# Changing a nanobody against a halobacterial response regulator

The target is a response regulator from Halobacteria.

Target sequence: MSSGDLFVIDDNPGDIRFIEEAFSVSELSLTIHTVNTQDEALDLIHQRNEHEDTPRPDVALLDWRLSQTTGKEILDAAKSVTPPLPVVVMSSSKPQVQSENAPISWADQIIEKPTDPEMYVELLRPYLTAQ

Starting nanobody, numbered sequentially along the chain: QVQLQESGGGLVQAGSSLRLACAATGSISSIGSMGWYRQAPGKQRGMVAIIISSGRTIYADSVKGRFTISRDNAKNTVYLQMNSLKPEDTATYYCHAYVRSESRYTIRGDKYWGQGTQVTVSS

Predicted complex (target, then binder):
């Protein structure tokens, strides 16, 4: 069984638990990486400070509306490293995200948050198994 | 380290029932899910039934209405009640557990498998 590294940038612990439970019933092994702040997210992407030894994630799942900002700086950082980190941007309203954020087209996908947890597994599987 | 021990397999006639049990022992921090997979010769291992920590259950379509999974949290044991057995249910049945570990920046799930117990259903 291969193991994947998923970076989740979402300040709602319920979303993180929802994703983790979906993978717990799949055949995919997963390590979910989370952080508490935007600065820590940038550290993880750049593998510095407390994240110097953290494995590079296979894919980032980015909630576009964080508590006091958007995910723009995180998306920019993820796309500026070599090789660029795949990013799936999510929100509760896909059309709103697209209309408000011109550079969001750098994301590999833009989705609405699924209500069915198995959709996370199917959506992320290509990223977690592409190596 | 977690160890899974299956019991309850055997040879039965079609239409019979069997009850499988799987006990988890060892360094058990947090079990996120436990369940059963099965593998017949020449086929891929497939999910049969899973119970997650919330109590929610998931069944393969081929066993719905005939098999029931349950869990004894005090014993870290899951059971699979298999009723109305068919020759197509013949397989090695493997216990599976997903054990969650959490740290400041990570949630890691480790998956464990039992050695398997044979169920053979003759016509």
């Amino acid at each position: 069984m291969s193991s994947g590294d998923l970076f989740v940038i979402d300040d709602n612990p319920g979303d993180i638990r929802f994703i983790e439970e979906a993978f717990s019933v799949s055949e995919l092994s997963l390590t979910i990486h989370t952080v508490n702040t935007q600065d820590e997210a940038l550290d993880l992407i750049h593998q510095r400070n407390e994240h110097e030894d953290t494995p590079r994630p296979d894919v980032a799942l980015l909630d576009w509306r964080l508590s006091q900002t958007t995910g723009k700086e995180i998306l920019d950082a993820a796309k500026s490293v070599t090789p660029p980190l795949p990013v799936v941007v999510m929100s509760s309203s896909k059309p709103q995200v697209q209309s408000e954020n011109a550079p969001i087209s750098w994301a590999d996908q833009i989705i609405e948050k699924p209500t069915d947890p198995e959709m996370y597994v199917e959506l992320l599987r290509p990223y977690l198994t592409a190596q | 380290q977690v160890q899974l021990q299956e019991s309850g397999g055997g040879l039965v006639q079609a239409g019979s029932s069997l009850r499988l049990a799987c006990a988890a022992t060892g360094s058990i921090s947090s079990i996120g899910s436990m369940g059963w997979y099965r593998q017949a010769p020449g086929k891929q291992r497939g999910m049969v039934a899973i119970i997650i920590s919330s109590g929610r259950t998931i069944y393969a379509d081929s066993v719905k209405g005939r098999f029931t999974i349950s869990r004894d949290n005090a014993k870290n044991t899951v059971y699979l009640q298999m009723n109305s057995l068919k020759p197509e249910d013949t397989a090695t049945y493997y216990c599976h557990a997903y054990v969650r570990s959490e740290s400041r920046y990570t949630i890691r799930g480790d998956k464990y498998w039992g050695q398997g117990t044979q169920v053979t259903v003759s016509s």

All structures and outcomes here come from computed predictions, not from measurements.

## 1. Tyr105Val

Is Tyr105Val, in the binder's CDR3, predicted to be deleterious to binding?

Result: Yes, deleterious. Tyr105 makes a backbone hydrogen bond with target Thr34, rests against target Val35, Glu50 and His51, and hydrogen-bonds to Glu40 and Glu50. The valine mutant cannot be placed reliably, perhaps because its short side chain cannot span this patch. The starting design remains the incumbent, the best design so far.

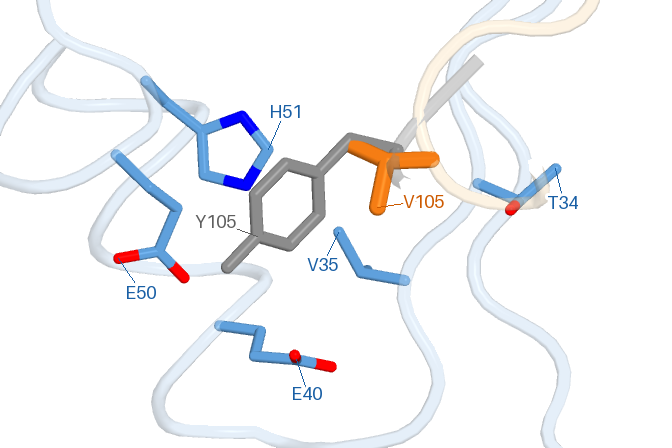
Tyr105Val near target Glu40, Glu50 and His51, with the old side chain gray, the new one orange and target residues blue. Here and below, any dashes link polar atoms that lie close in one sampled model; the discussion ignores those that don't recur across predictions.

## 2. Lys111Ser

If Lys111Ser is made in CDR3, would you expect a stronger or weaker binder?

Result: Neither; the prediction is comparable to before. Lysine hydrogen-bonds to the target backbone at Phe23, Ser26 and Leu28. Serine bonds instead to target Glu27 and Ser29, and binder Trp113 gains contact with Glu27. The new contacts may offset the old. The incumbent stays.

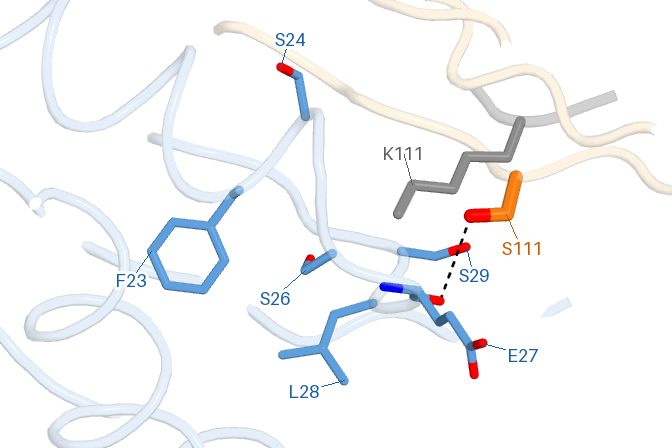
Lys111Ser beside target Phe23 and Ser26 through Ser29.

## 3. Ile58Met

I need a binder predicted to be at least as good as the incumbent. Does Ile58Met, in CDR2, clear that bar?

Result: Yes, it roughly matches it. Both side chains lie against target Val25, so one hydrophobic contact replaces another. With no gain, the change is not kept.

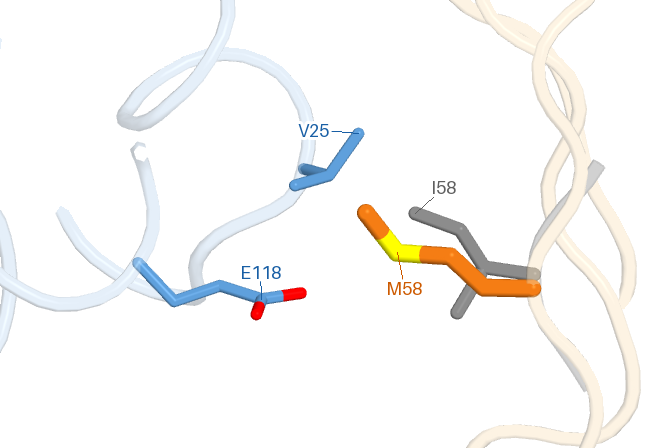
Ile58Met with target Val25 and Glu118.

## 4. Ile107Pro

How does the CDR3 mutant Ile107Pro compare with the incumbent in predicted affinity?

Result: It falls far short. The backbone of Ile107 hydrogen-bonds to that of Ile32 in a target strand, whereas the mutant has no dependable binding mode. Proline lacks an amide hydrogen and restricts backbone shape, so it probably disrupts this pairing.

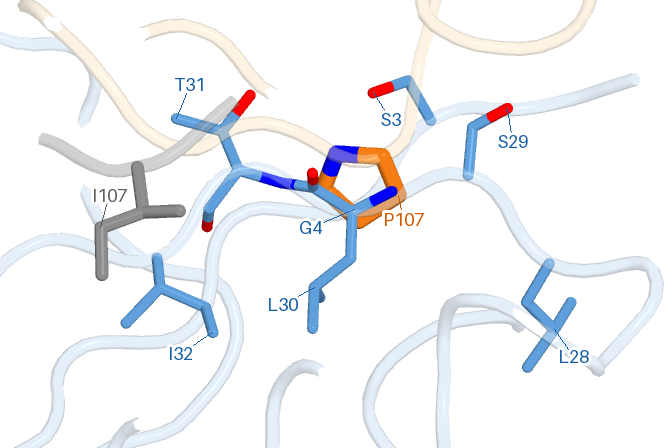
Ile107Pro laid onto the earlier design's pose, beside target Leu30, Thr31 and Ile32.

## 5. Tyr98Arg

Is the modelled interaction likely to be reinforced by Tyr98Arg in CDR3?

Result: No, it is likely to be severely undermined. Tyr98 hydrogen-bonds to Glu20 and sits against Glu20 and Ser24 on a target helix. Arginine might seem a natural partner for glutamate, but the mutant's placement is uncertain. The ring's fit may matter more than an added positive charge.

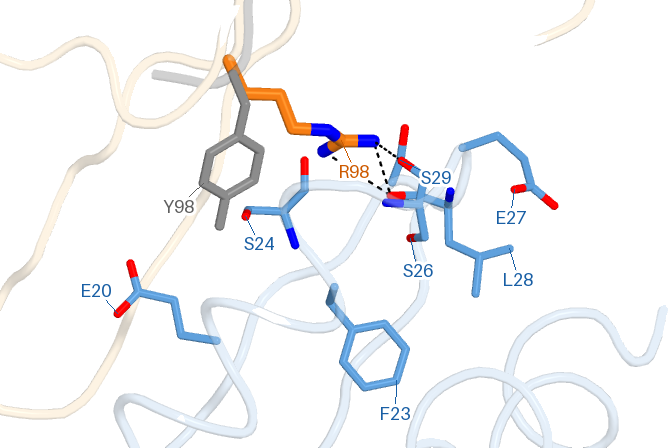
Tyr98Arg near target Glu20, Phe23 and Ser24.

## 6. Arg100Gly

How does Arg100Gly, in CDR3, affect predicted binding relative to the incumbent?

Result: It probably underperforms. Arg100 lies against target Glu20 and forms a salt bridge with it, although it is close to the like-charged target Arg17. Glycine removes that repulsion but only grazes Glu20. The Glu20 contact appears to be worth more than the repulsion costs.

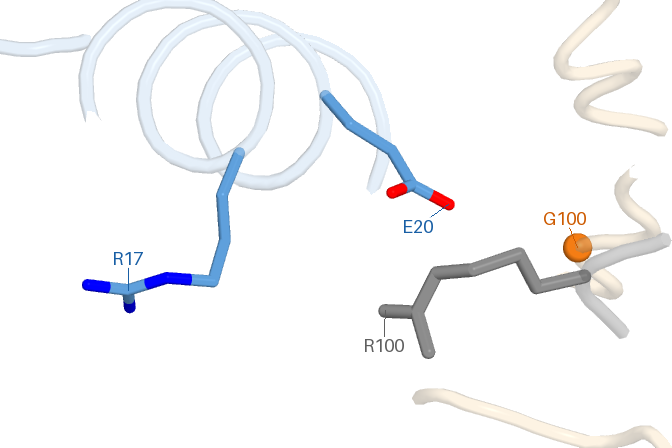
Arg100Gly with target Arg17 and Glu20.

## 7. Ser101Ile

Is Ser101Ile, in CDR3, expected to be deleterious to binding?

Result: No; it is predicted to be advantageous. Neither residue touches the target consistently, so direct contacts do not explain the gain. Elsewhere, binder Arg104 gains a salt bridge with target Glu40, and binder Arg108 meets target Thr31, while hydrogen bonds to target Leu30 and Phe23 disappear. Isoleucine may favor a different loop shape. This mutant becomes the incumbent.

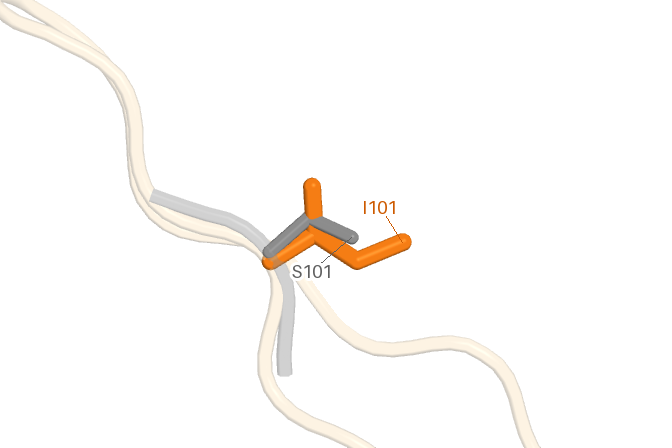
Ser101Ile, with no target residue close enough to draw.

## 8. Lys111Met

With Lys111Met in CDR3, would you predict a stronger or weaker binder?

Result: Weaker. Lysine donates hydrogen bonds to the target backbone at Ser26 and Leu28. Methionine loses these, instead lying along target Glu27, Leu28 and Ser29 and bonding to Ser29 through its backbone. Since serine is tolerated in the starting design, this site may prefer a polar side chain without needing a charge.

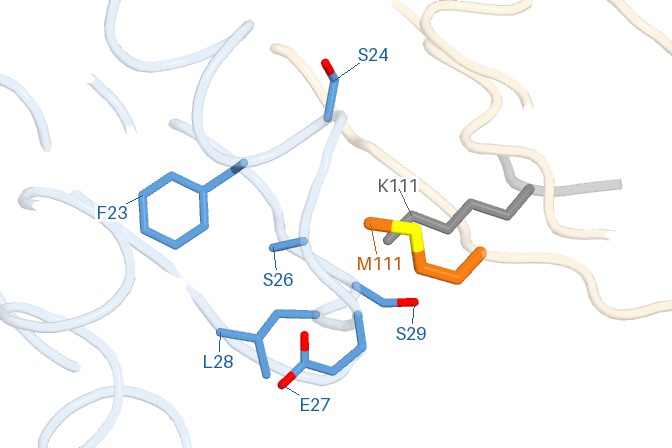
Lys111Met beside target Ser26, Glu27, Leu28 and Ser29.

## 9. Tyr105Ile

The bar is predicted binding at least equal to the incumbent's. Does the CDR3 mutant Tyr105Ile clear it?

Result: No, it falls short. Isoleucine keeps the backbone bond to target Thr34 and the contact with His51, but loses tyrosine's contacts with Val35, Glu40 and Glu50. As with valine, a branched aliphatic group seems a poor substitute for a broad ring.

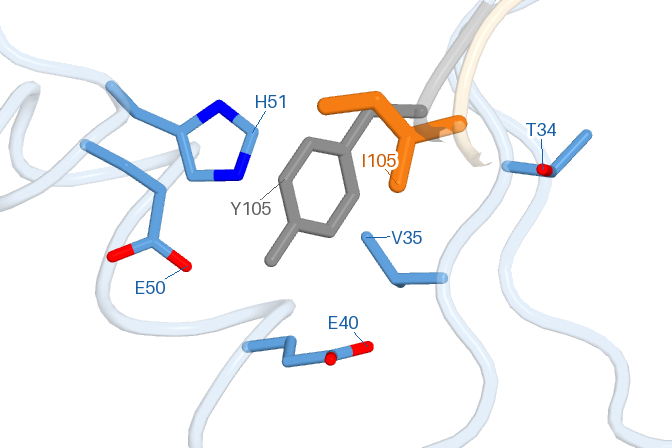
Tyr105Ile with target Thr34, Val35, Glu40, Glu50 and His51.

## 10. Ile58Thr

How does Ile58Thr, in CDR2, compare with the incumbent in computed affinity?

Result: It matches it closely. Threonine gives up isoleucine's contact with target Val25, while binder Ser53 and Arg100 gain a hydrogen bond and a salt bridge, respectively, with target Glu21. Either these compensate or the original contact contributes little. Ile58 stays.

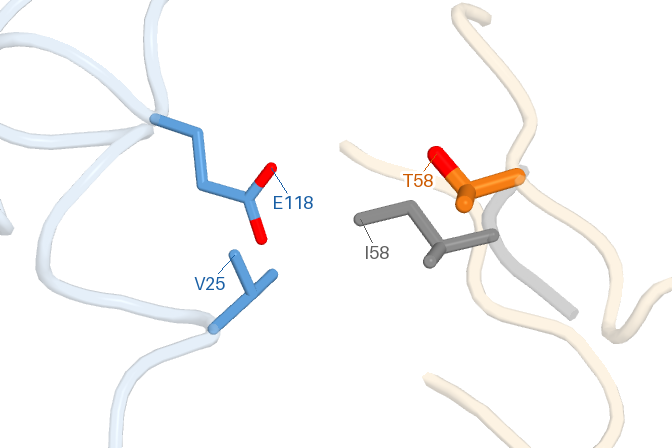
Ile58Thr with target Val25 and Glu118.

## 11. Tyr105Asp

Is Tyr105Asp, in CDR3, likely to reinforce the predicted interaction?

Result: No, it likely undermines it greatly. The backbone bond to target Thr34 survives, but tyrosine's side-chain contacts vanish, and aspartate puts a negative charge beside target Glu40. Binder Arg104 also loses its bridge to Glu40. Repulsion from this acidic patch plausibly adds to the cost of losing the ring.

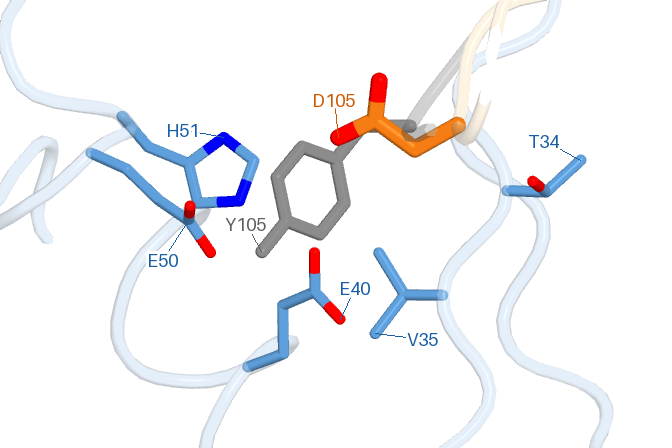
Tyr105Asp near target Thr34, Glu40 and Glu50.

## 12. Arg100Lys

What does Arg100Lys, in CDR3, do to modelled binding compared with the incumbent?

Result: The mutant probably underperforms. Arginine lies against target Arg17 and Glu20 and forms a salt bridge with the latter, which lysine hardly reaches. Binder Arg104 and Tyr105 also lose hold of target Glu40, and new bonds to target Glu21, Val25 and Leu30 do not make up the difference. Together with the glycine mutant, this suggests that arginine's reach and flat, charged tip matter beyond charge alone.

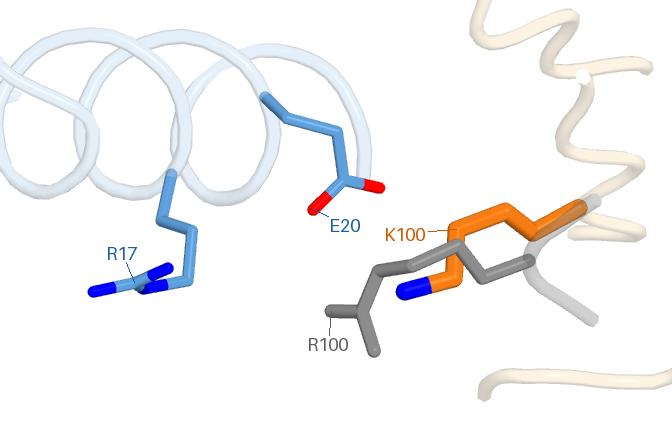
Arg100Lys with target Arg17 and Glu20.

## 13. Ser33Tyr

Is Ser33Tyr, in CDR1, deleterious to predicted binding?

Result: No; it is advantageous. In the incumbent, Ser33 only brushes target Ser24 and Val25. Tyrosine settles against both and hydrogen-bonds to the Ser24 backbone, apparently filling space that serine leaves open. Binder Lys111 trades its bond to target Leu28 for one to Ser24, and binder Ile52 loosens its contact with target Glu21. The change joins Ser101Ile in the incumbent.

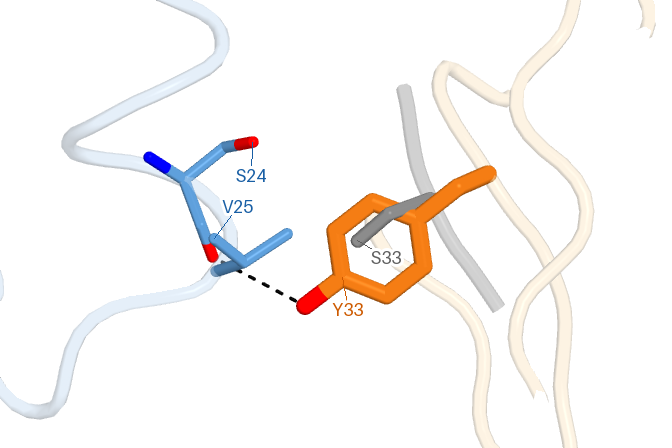
Ser33Tyr beside target Ser24 and Val25.

## 14. Ile52Phe

If Ile52Phe is made in CDR2, is the expected result a stronger or weaker binder?

Result: Stronger. Isoleucine scarcely meets target Glu21, whereas phenylalanine lies against both Glu21 and Val25. Binder Arg56 also gains a salt bridge with Glu21, although binder Tyr105 loses contact with target Glu40. The larger ring probably covers the helix more fully. This change is carried forward too.

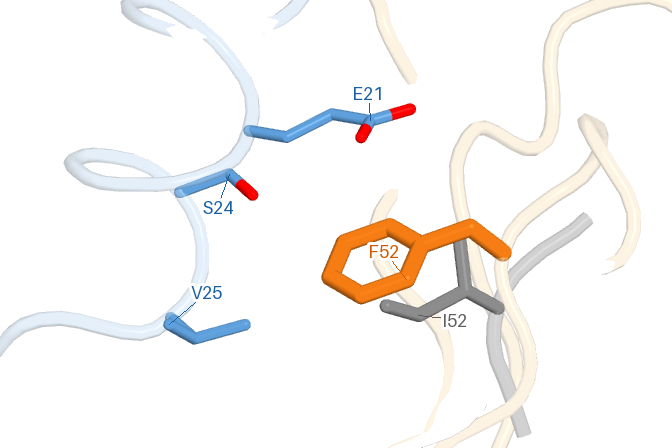
Ile52Phe with target Glu21, Ser24 and Val25.

## 15. Arg104Asn

I need predicted binding no worse than the incumbent's. Does Arg104Asn, in CDR3, clear that bar?

Result: No, it misses by a wide margin. Arginine forms salt bridges with target Glu40 and Glu50. Asparagine makes no lasting target contact, and the binder shifts position. This mutant alone cannot separate the cost of the lost bridges from that of the shift.

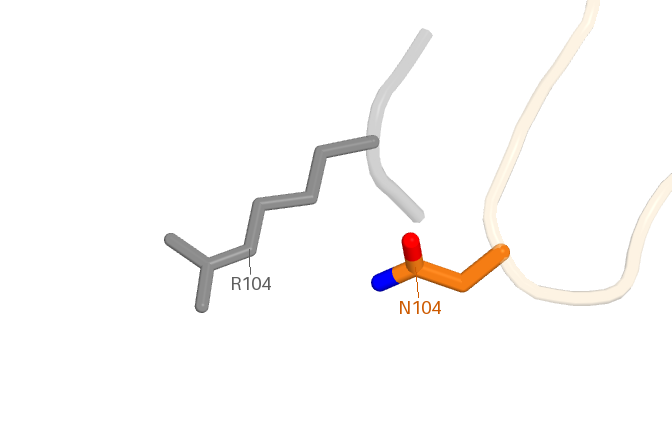
Arg104Asn with the old binder laid onto the new pose and no target residue close enough to draw.

## 16. Arg104Thr

How does Arg104Thr, at the same position, compare with the incumbent in predicted affinity?

Result: It matches it closely. Threonine also loses both salt bridges and only skims target Thr34. The bridges therefore seem dispensable, and asparagine's penalty may instead reflect the shifted binding mode, whose cause the contacts do not reveal. Arg104 stays.

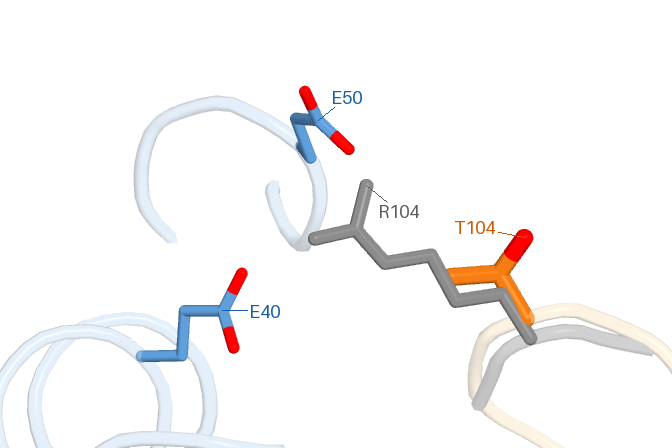
Arg104Thr with target Glu40 and Glu50.

## 17. Glu102Gln

Is the computed interaction likely to be reinforced by Glu102Gln in CDR3?

Result: No, it is likely left as is. Glutamate forms a salt bridge with target Arg17, while glutamine has no consistent partner. Charged groups give up favorable contact with water when they pair, which may explain why this bridge adds little. The incumbent keeps Glu102.

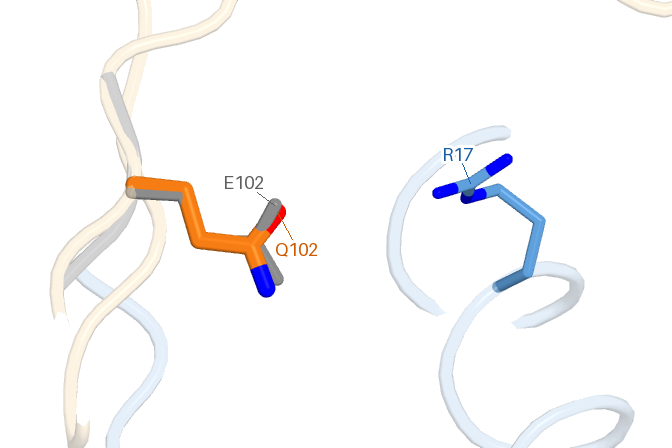
Glu102Gln with target Arg17.

## 18. Tyr105Phe

How does Tyr105Phe, in CDR3, affect expected binding compared with the incumbent?

Result: It probably matches it. Phenylalanine loses the hydrogen bond to target Glu50, but still rests against Glu50 and His51 and keeps the backbone bond to Thr34. Set beside valine, isoleucine and aspartate, this suggests that the ring matters more than the hydroxyl. Tyr105 stays.

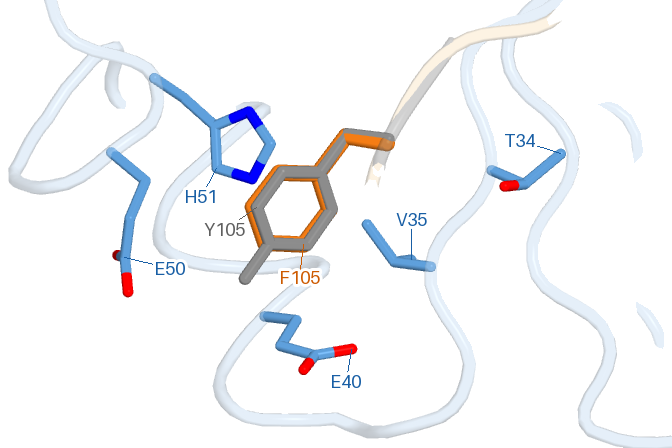
Tyr105Phe near target Thr34, Glu50 and His51.

## What this target wants from a binder

The best design carries Ser33Tyr, Ile52Phe and Ser101Ile. It is predicted to bind far better than the starting nanobody, and its interface is modelled with confidence.

Final sequence: QVQLQESGGGLVQAGSSLRLACAATGSISSIGYMGWYRQAPGKQRGMVAIIFSSGRTIYADSVKGRFTISRDNAKNTVYLQMNSLKPEDTATYYCHAYVRIESRYTIRGDKYWGQGTQVTVSS

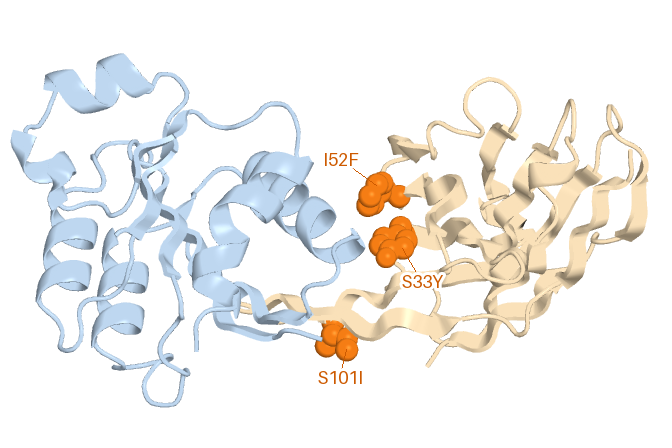
The final complex, with the target pale blue, the binder pale orange and the changed side chains Tyr33, Phe52 and Ile101 as orange spheres.

The predictions favor aromatic side chains at binder positions 33, 52 and 98, covering the target helix at Glu20, Glu21, Ser24 and Val25, with arginine at 100 reaching Glu20. They favor another aromatic ring at binder position 105, against target Glu50 and His51, and backbones at 105 and 107 that can pair with target Thr34 and Ile32. In the binder, isoleucine is preferred to serine at 101, apparently indirectly, and a polar residue seems to suit 111.

Binder positions 58 and 102 tolerate the changes tried, and 104 accepts threonine, so a modelled salt bridge is not always needed. The predictions argue most strongly against arginine at 98, asparagine at 104, aspartate at 105 and proline at 107. They also disfavor glycine or lysine at 100, branched aliphatic residues at 105 and methionine at 111.